The target is N-(5'-phosphoribosyl)anthranilate isomerase from a Candidatus Aminicenantes bacterium.

Target sequence: MTRIKICGMTNLEDALLAVDLGAEALGFIFSESPRKISVEKAGFIISHLPPFIIKVGVFVNESMDSVKKIDSELRLHLLQFHGDESVDYVKSFDGKGIKAFRVAELRDLEIIGRSGFDFFILDSKIKGQPFDLEIAIRAKKYGKFLLGGGLNPDNVERVLEKVSPFGVDACSGVEIYPGKKDPEKLREFIWRIKKWDYHLASSANSAVVLSPKP

Starting minibinder: REERRRRIKEELADEARRYFRRHFPGASEAEIREFEAELAEVLSVDSDDFDSDAEFAFYLFFRVYRLFRAFARQ

Co-folded model of the target and the binder:
Amino acid sequence: MTRIKICGMTNLEDALLAVDLGAEALGFIFSESPRKISVEKAGFIISHLPPFIIKVGVFVNESMDSVKKIDSELRLHLLQFHGDESVDYVKSFDGKGIKAFRVAELRDLEIIGRSGFDFFILDSKIKGQPFDLEIAIRAKKYGKFLLGGGLNPDNVERVLEKVSPFGVDACSGVEIYPGKKDPEKLREFIWRIKKWDYHLASSANSAVVLSPKP
Amino acid sequence: REERRRRIKEELADEARRYFRRHFPGASEAEIREFEAELAEVLSVDSDDFDSDAEFAFYLFFRVYRLFRAFARQ
């Protein structure tokens, strides 16, 4: 079953819609970004979420003290590091840290291999644009990952077919503009993932009734 | 690692119980017992089956989601 993370949450309406559609993790960005959210507003959104939603804080080259303060205040579940953070920095967060690797070419896999992380996030070096899926296919030998980088309703099924990642991570590809999710893109994105997983399960050995598109 | 995963279970259980009380305030004694029994089964998952805390969290949280979906349909 493909896990679904929706990143760049800035408001309650978008967060609740993503949850209702079946997103399993939500990302909140606390570093410089057009999608940056204040701790106070993130706390408000989080207080309205069900307990089964994984709350992910997203950081880019922040101090350890700043990250720990935000985590403590919001009671985050995972801490995503999207900058140049060292392996030791990421490991200092008691298993909550996840490194996101920005890739553009096959040699970028060397950094992933040297890290020793069993779980990570793959993203594109070029914002909002997909990278060569062969890189993602080869990354599977290092561990399990959420696959990001320009994912949208039109390309997600091909990604699932070619890569079969642990999960997917979408941000700009499901937005009207930075910081505002498009309800139709969100619905279509999540529905195509659920449909793919249902089709795969039916092929594997069981009759499963497909749920209607929400 | 075993301690970290125990903390994940305990925090999730506390959150799940608070959510149940808030959203099912009229639950009968039998319904409360059913909820606690199903939650205990979810929390009994062997943490050694997972290579990372992130993978473990994704599995565990999904099981709690399934629990609430089933209970809400009653």

All structures and binding changes here are computational predictions, and none has been confirmed by measurement.

## Design 1: Y19E/F61M

According to the prediction, the Y19E/F61M variant binds far worse than the starting design, which remains the template. In the template, Tyr19 on binder helix 1 rests against the target's Pro50 and Pro51, while Phe61 on helix 3 covers target residues Pro51 through Ile54 and His77. With both rings gone, the binder cannot be placed reliably, so there are no new contacts to interpret.

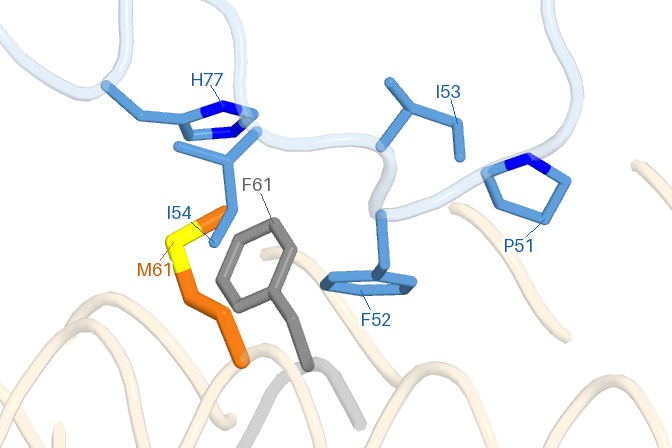
F61M beside target Pro51, Phe52, Ile53, Ile54 and His77, with the old side chain gray, the new one orange and target residues blue. The close-ups each come from a single predicted structure, whose polar contacts are dashed; the text counts only contacts that most of the models share.

## Design 2: D53Q/F61S

Predicted affinity falls after D53Q/F61S. On helix 3, Asp53 only grazes the target, whereas Gln53 reaches its Gly95 and Lys96. Ser61 hydrogen-bonds to the backbone of target Phe52 and touches Ile54, but covers much less than phenylalanine. Binder Arg7 also loses its salt bridge to target Asp94. The added contacts probably cannot make up for the lost nonpolar surface.

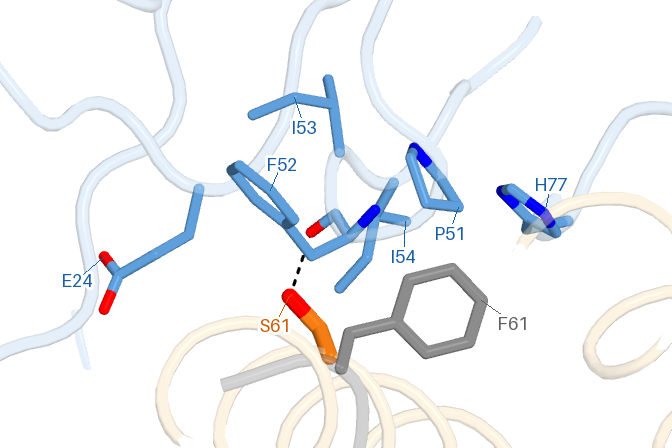
F61S with target Pro51, Phe52, Ile53, Ile54 and His77.

## Design 3: A57R/Y65R

Relative to the template, A57R/Y65R strengthens the modelled interaction. Both positions lie on helix 3. Ala57 hardly reaches target Ile54, but the longer Arg57 lies against target Leu78 and hydrogen-bonds to the backbone of His77. Arg65 keeps tyrosine's contact with target Phe52, which binder Leu12, Glu15 and Ala16 now meet as well.

Filling the space at 57 is a plausible source of the gain, though either substitution could contribute. Both carry forward into the new template.

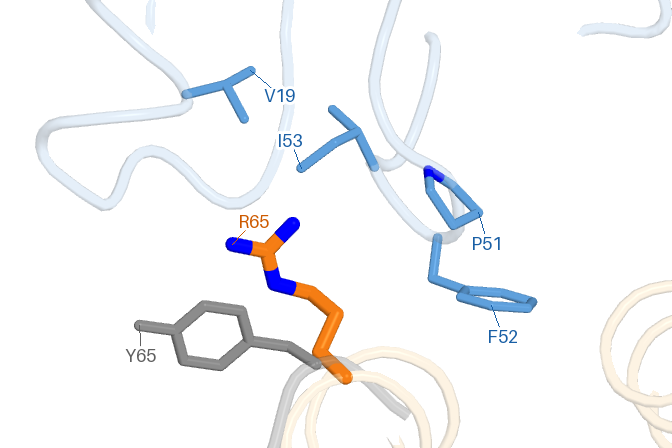
Y65R with target Pro51, Phe52 and Ile53.

## Design 4: R4L/R65K

The computed binding call for R4L/R65K is a loss. Leu4 on helix 1 touches target Asp94 and Gly95 just as arginine does, and Lys65 still meets target Phe52. Binder Asp51 slips away from target Asp118, but the contacts offer little explanation. Removing a positive charge beside Asp94 may matter, as may losing arginine's flat guanidinium group beside Phe52.

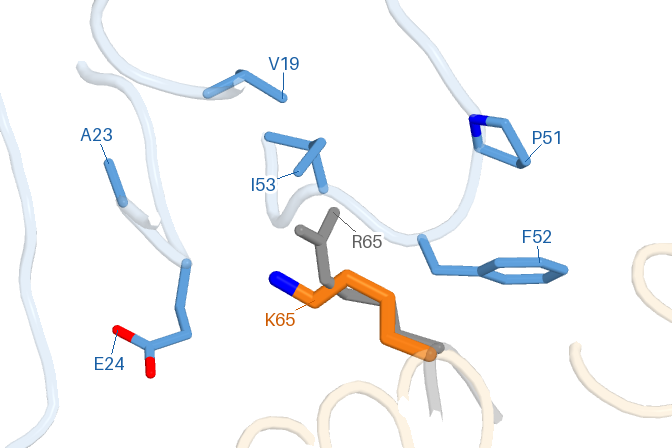
R65K with target Ala23, Glu24, Pro51 and Phe52.

## Design 5: Y19R/E55L

Y19R/E55L is predicted to bind less well than the template. Tyr19 spans the target's Pro51 and Phe52, while Arg19 keeps only the proline. On helix 3, Leu55 adds contact with target Phe119 and stays beside Lys144 and Phe166, but it cannot form glutamate's salt bridge to Lys144. Either the missing ring or the missing charge pair could account for the drop.

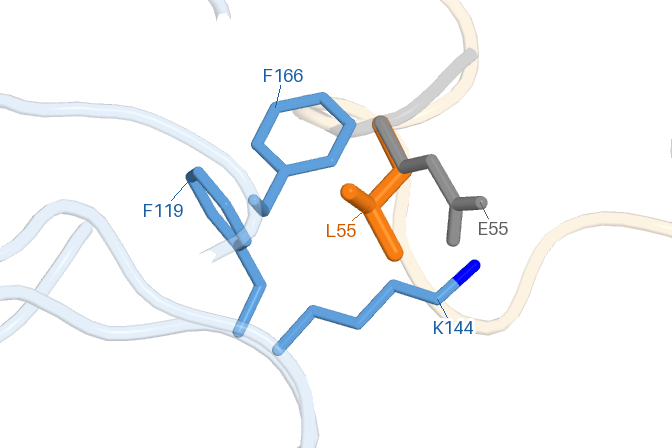
E55L with target Phe119, Lys144 and Phe166.

## Design 6: F58I/R65A

Expected affinity after F58I/R65A is sharply reduced. Phe58 on helix 3 sits against the target's strand residues Arg3, Ala25 and Ile54, along with Phe166. Ile58 gives up Ala25 and picks up Leu78 and Phe119, while Ala65 all but loses target Phe52. A branched side chain may fill this site less well than a flat ring, although the truncation at 65 could be just as costly.

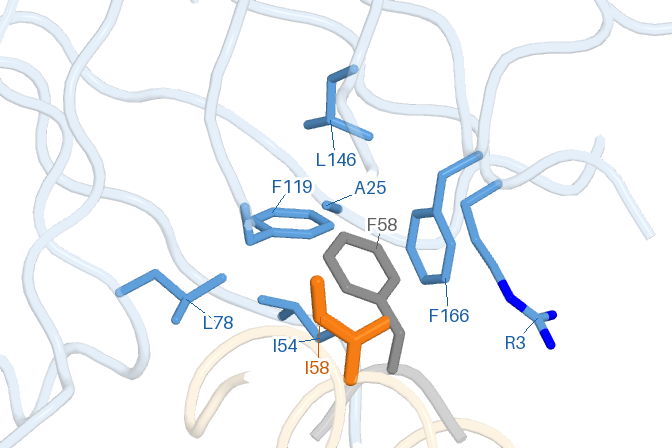
F58I with target Arg3, Ala25, Ile54, Leu78, Phe119 and Phe166.

## Design 7: E55D/R57M

Relative to the template, E55D/R57M leaves the modelled interaction about as strong, and the template stays. Asp55 is shorter than glutamate but preserves the salt bridge to target Lys144. Met57 trades arginine's backbone hydrogen bond and Leu78 contact for packing against target Ile54 and His77. This suggests that position 57 can do without a positive charge if its side chain reaches the surface.

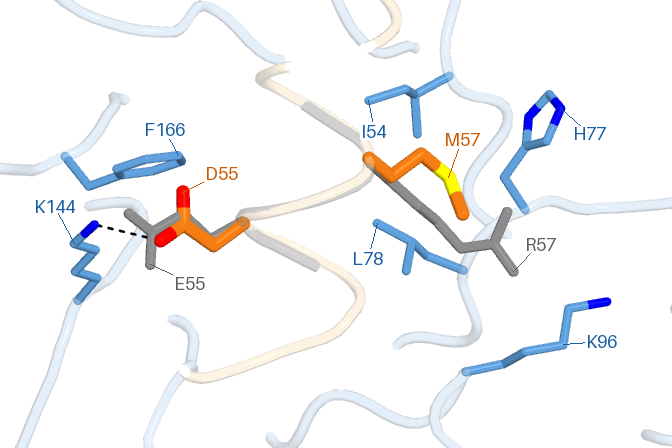
E55D and R57M with target Ile54, His77, Leu78, Lys144 and Phe166.

## Design 8: F61D/V64T

For F61D/V64T, the predicted call is a large loss. Asp61 keeps the target's Phe52 and Ile54 but loses Ile53 and His77. Thr64, a turn further along helix 3, touches Phe52 as valine does, while binder Leu12 and Tyr19 let go of that ring. Both substitutions bring polar groups to a greasy patch, and the carboxylate is probably especially costly to strip of water.

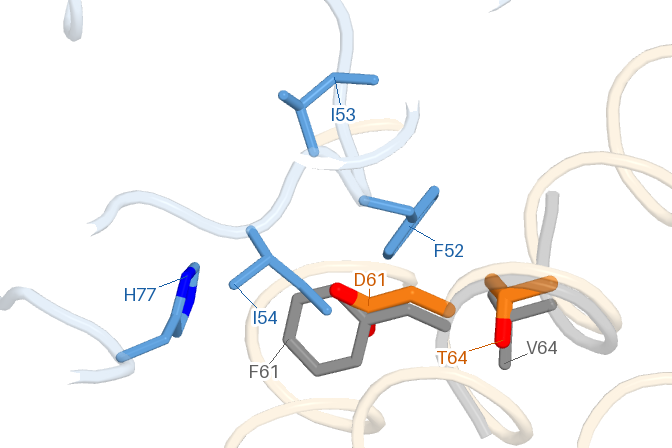
F61D and V64T with target Phe52, Ile53, Ile54 and His77.

## Design 9: Y19F/F61K

The prediction has Y19F/F61K binding worse than the template. Phe19 retains tyrosine's contacts with target Pro51 and Phe52. Lys61 loses target Ile53, but runs along Phe52 and Ile54 and hydrogen-bonds to His77. Position 61 is the likelier cause, since a flexible, charged chain is an imperfect substitute for a ring. A role for the Tyr19 hydroxyl cannot be excluded.

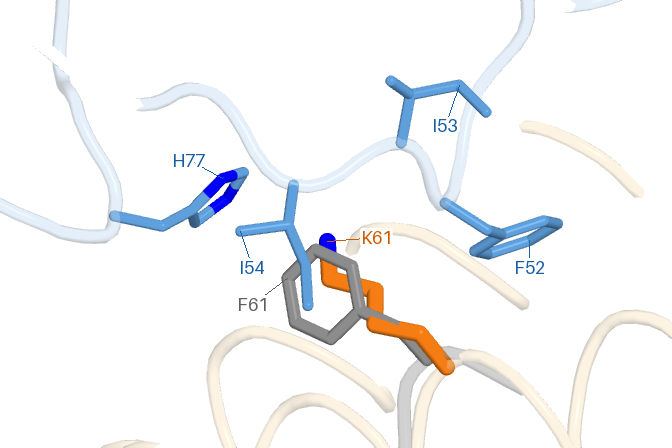
F61K with target Phe52, Ile53, Ile54 and His77.

## Design 10: R7L/R57Y

Computed affinity improves after R7L/R57Y. Tyr57 gives up arginine's backbone hydrogen bond but lies across target Ile54, His77 and Leu78, combining the surfaces that arginine and methionine each reach. On helix 1, Leu7 makes no lasting contact with the target. The salt bridge to target Asp94 passes from Arg7 to Arg4, which also hydrogen-bonds to that residue's backbone.

Broader packing at 57 and the repositioned Arg4 may both help. This design becomes the template, carrying both substitutions along with Arg65.

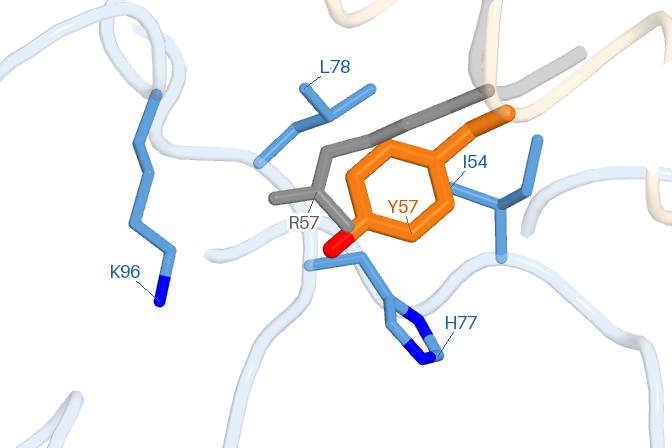
R57Y with target Ile54, His77 and Leu78.

## Design 11: R1S/E15D

Compared with the template, R1S/E15D makes the predicted interaction neither stronger nor weaker, and neither substitution is kept. The binder's first residue is marginal to the interface as either arginine or serine. Asp15 on helix 1 holds on to target Phe52 but loses Pro51. Binder Arg4 exchanges its Asp94 salt bridge for a hydrogen bond to the target's His77 backbone, so this edge seems to allow more than one arrangement.

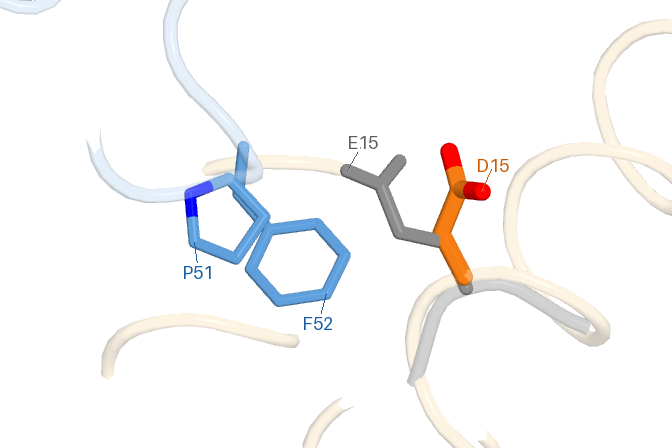
E15D with target Pro51 and Phe52.

## Design 12: R4Y/D51R

The modelled verdict on R4Y/D51R is a loss of binding. Tyr4 rests against target Lys96, without arginine's salt bridge or hydrogen bond to Asp94. In the loop before helix 3, Arg51 touches target Asp118 as aspartate does, but no salt bridge forms despite the opposite charges. Losing Arg4's polar interactions is a reasonable explanation, though the loop change may contribute.

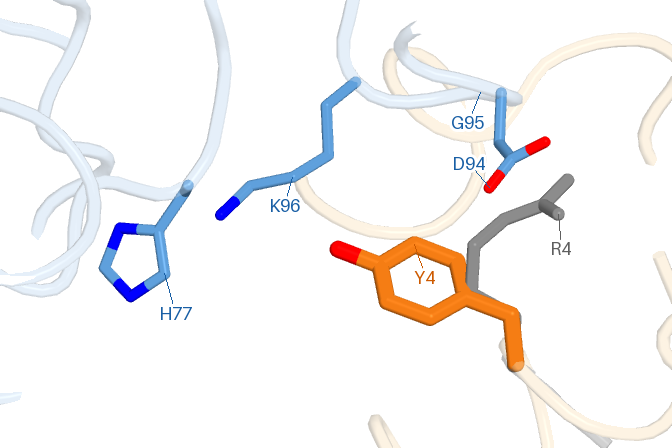
R4Y with target His77, Asp94, Gly95 and Lys96.

## Design 13: E55F/F61K

By the prediction, E55F/F61K binds much worse than the template. It removes both Glu55's charge pairing with target Lys144 and Phe61's ring from the patch around target Phe52, and no trustworthy bound arrangement emerges. Lys61 comes with a smaller drop in design 9, which hints that Phe55 adds a penalty, although the templates and partner substitutions differ.

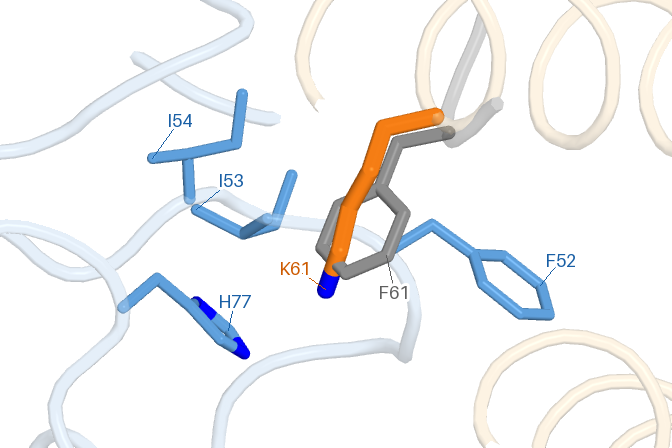
F61K with target Phe52, Ile53, Ile54 and His77.

## Design 14: Y19W/D53A

Affinity is expected to decline after Y19W/D53A. Despite its size, Trp19 touches only target Pro51 and loses Phe52. Ala53 merely brushes target Gly95, which Asp53 contacts in this template. Binder Arg4 also moves close to the like-charged target Lys96, though it does so in design 11 with no net cost. The thinner packing at 19 and 53 seems the better explanation.

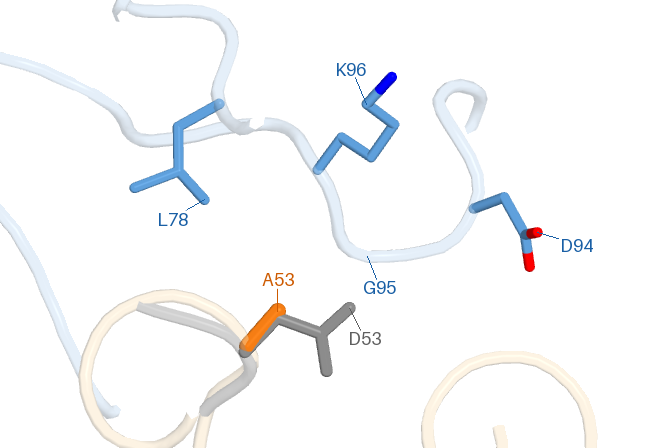
D53A with target Leu78, Asp94, Gly95 and Lys96.

## Design 15: D51G/A54G

Against the template, D51G/A54G weakens the computed interaction. Gly51 nearly loses contact with target Asp118. On helix 3, the methyl group of Ala54 nestles against target Leu78 and Phe119, which glycine scarcely reaches. Glycines also loosen the backbone, so a less stable start to this helix may add to the cost.

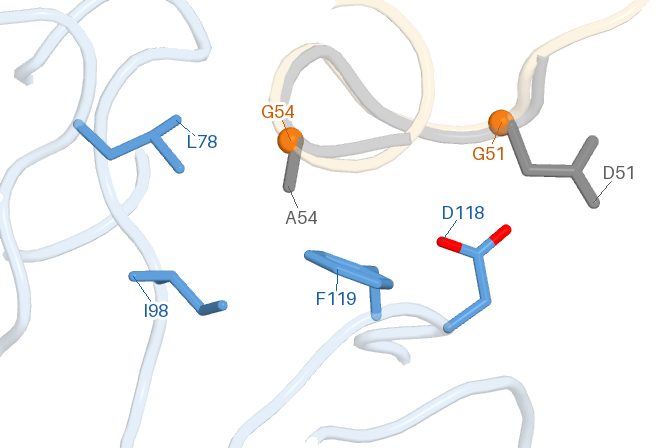
A54G and D51G with target Leu78, Ile98, Asp118 and Phe119.

## Design 16: Y57F/F61W

The predicted call for Y57F/F61W is a steep loss. Phe57 and Trp61 each touch the same target residues as their predecessors, so their own contacts do not explain it. Elsewhere, binder Ser52 and Glu55 lose target Phe119, and Arg65 loses its packing against target Glu24. The bulkier tryptophan may shift helix 3, but the missing Tyr57 hydroxyl could also matter.

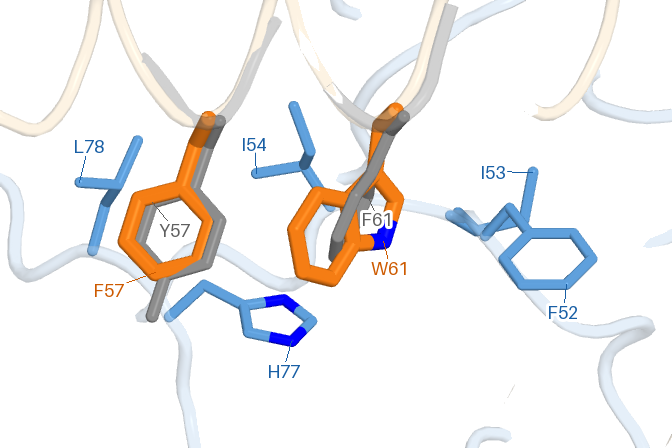
Y57F and F61W with target Phe52, Ile53, Ile54, His77 and Leu78.

## Design 17: E15Y/R65H

According to the model, E15Y/R65H binds far worse than the template. Tyr15 meets target Pro51 and Phe52 just as glutamate does. In this template, Arg65 touches target Phe52, hydrogen-bonds to its backbone and forms a salt bridge with target Glu24. The shorter, mostly neutral His65 keeps the Phe52 interactions but loses Glu24. Binder Asp51 also sits close to the like-charged target Asp118. Both electrostatic changes may hurt, and the effect of Tyr15 cannot be separated from them.

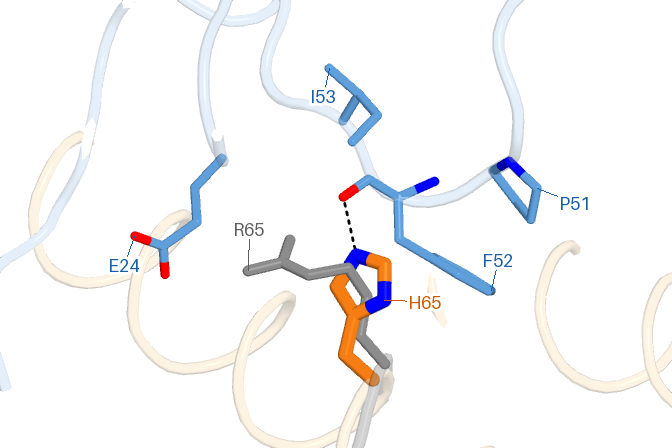
R65H with target Glu24, Pro51, Phe52 and Ile53.

## The final design

Design 10 is the best overall. It differs from the start by R7L/A57Y/Y65R and is predicted to bind far better, with a confidently modelled interface.

Final sequence: REERRRLIKEELADEARRYFRRHFPGASEAEIREFEAELAEVLSVDSDDFDSDAEFYFYLFFRVRRLFRAFARQ

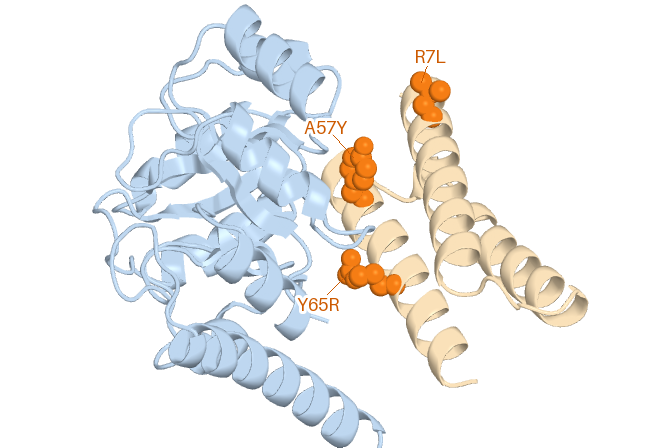
The final complex, with the target pale blue, the binder pale orange and the side chains that differ from the start as orange spheres.

## What this target wants

Every design changes two positions, so preferences for single residues are inferences. The predictions favor a nonpolar face on helix 3, with Phe58 against the target's strands, Phe61 over target Phe52, Ile53, Ile54 and His77, and Ala54 beside target Leu78 and Phe119. Position 57 appears to need enough reach to meet the surface, and the best design has tyrosine there. The target's Phe52 is a hub, surrounded by binder Leu12, Glu15, Ala16, Tyr19, Phe61, Val64, Arg65 and Phe68.

Around this core, the predictions favor complementary charges: an acidic residue at 55 for target Lys144, Arg65 near target Glu24 and Arg4 near target Asp94. Binder positions 1 and 7 appear less demanding.

They disfavor replacing Phe61 or Tyr19, since every design that does so loses predicted affinity, even with another aromatic ring. Other changes to avoid are polar groups in the nonpolar core, a nonpolar residue at 55, isoleucine at 58, shorter side chains at 65 and glycines around the start of helix 3.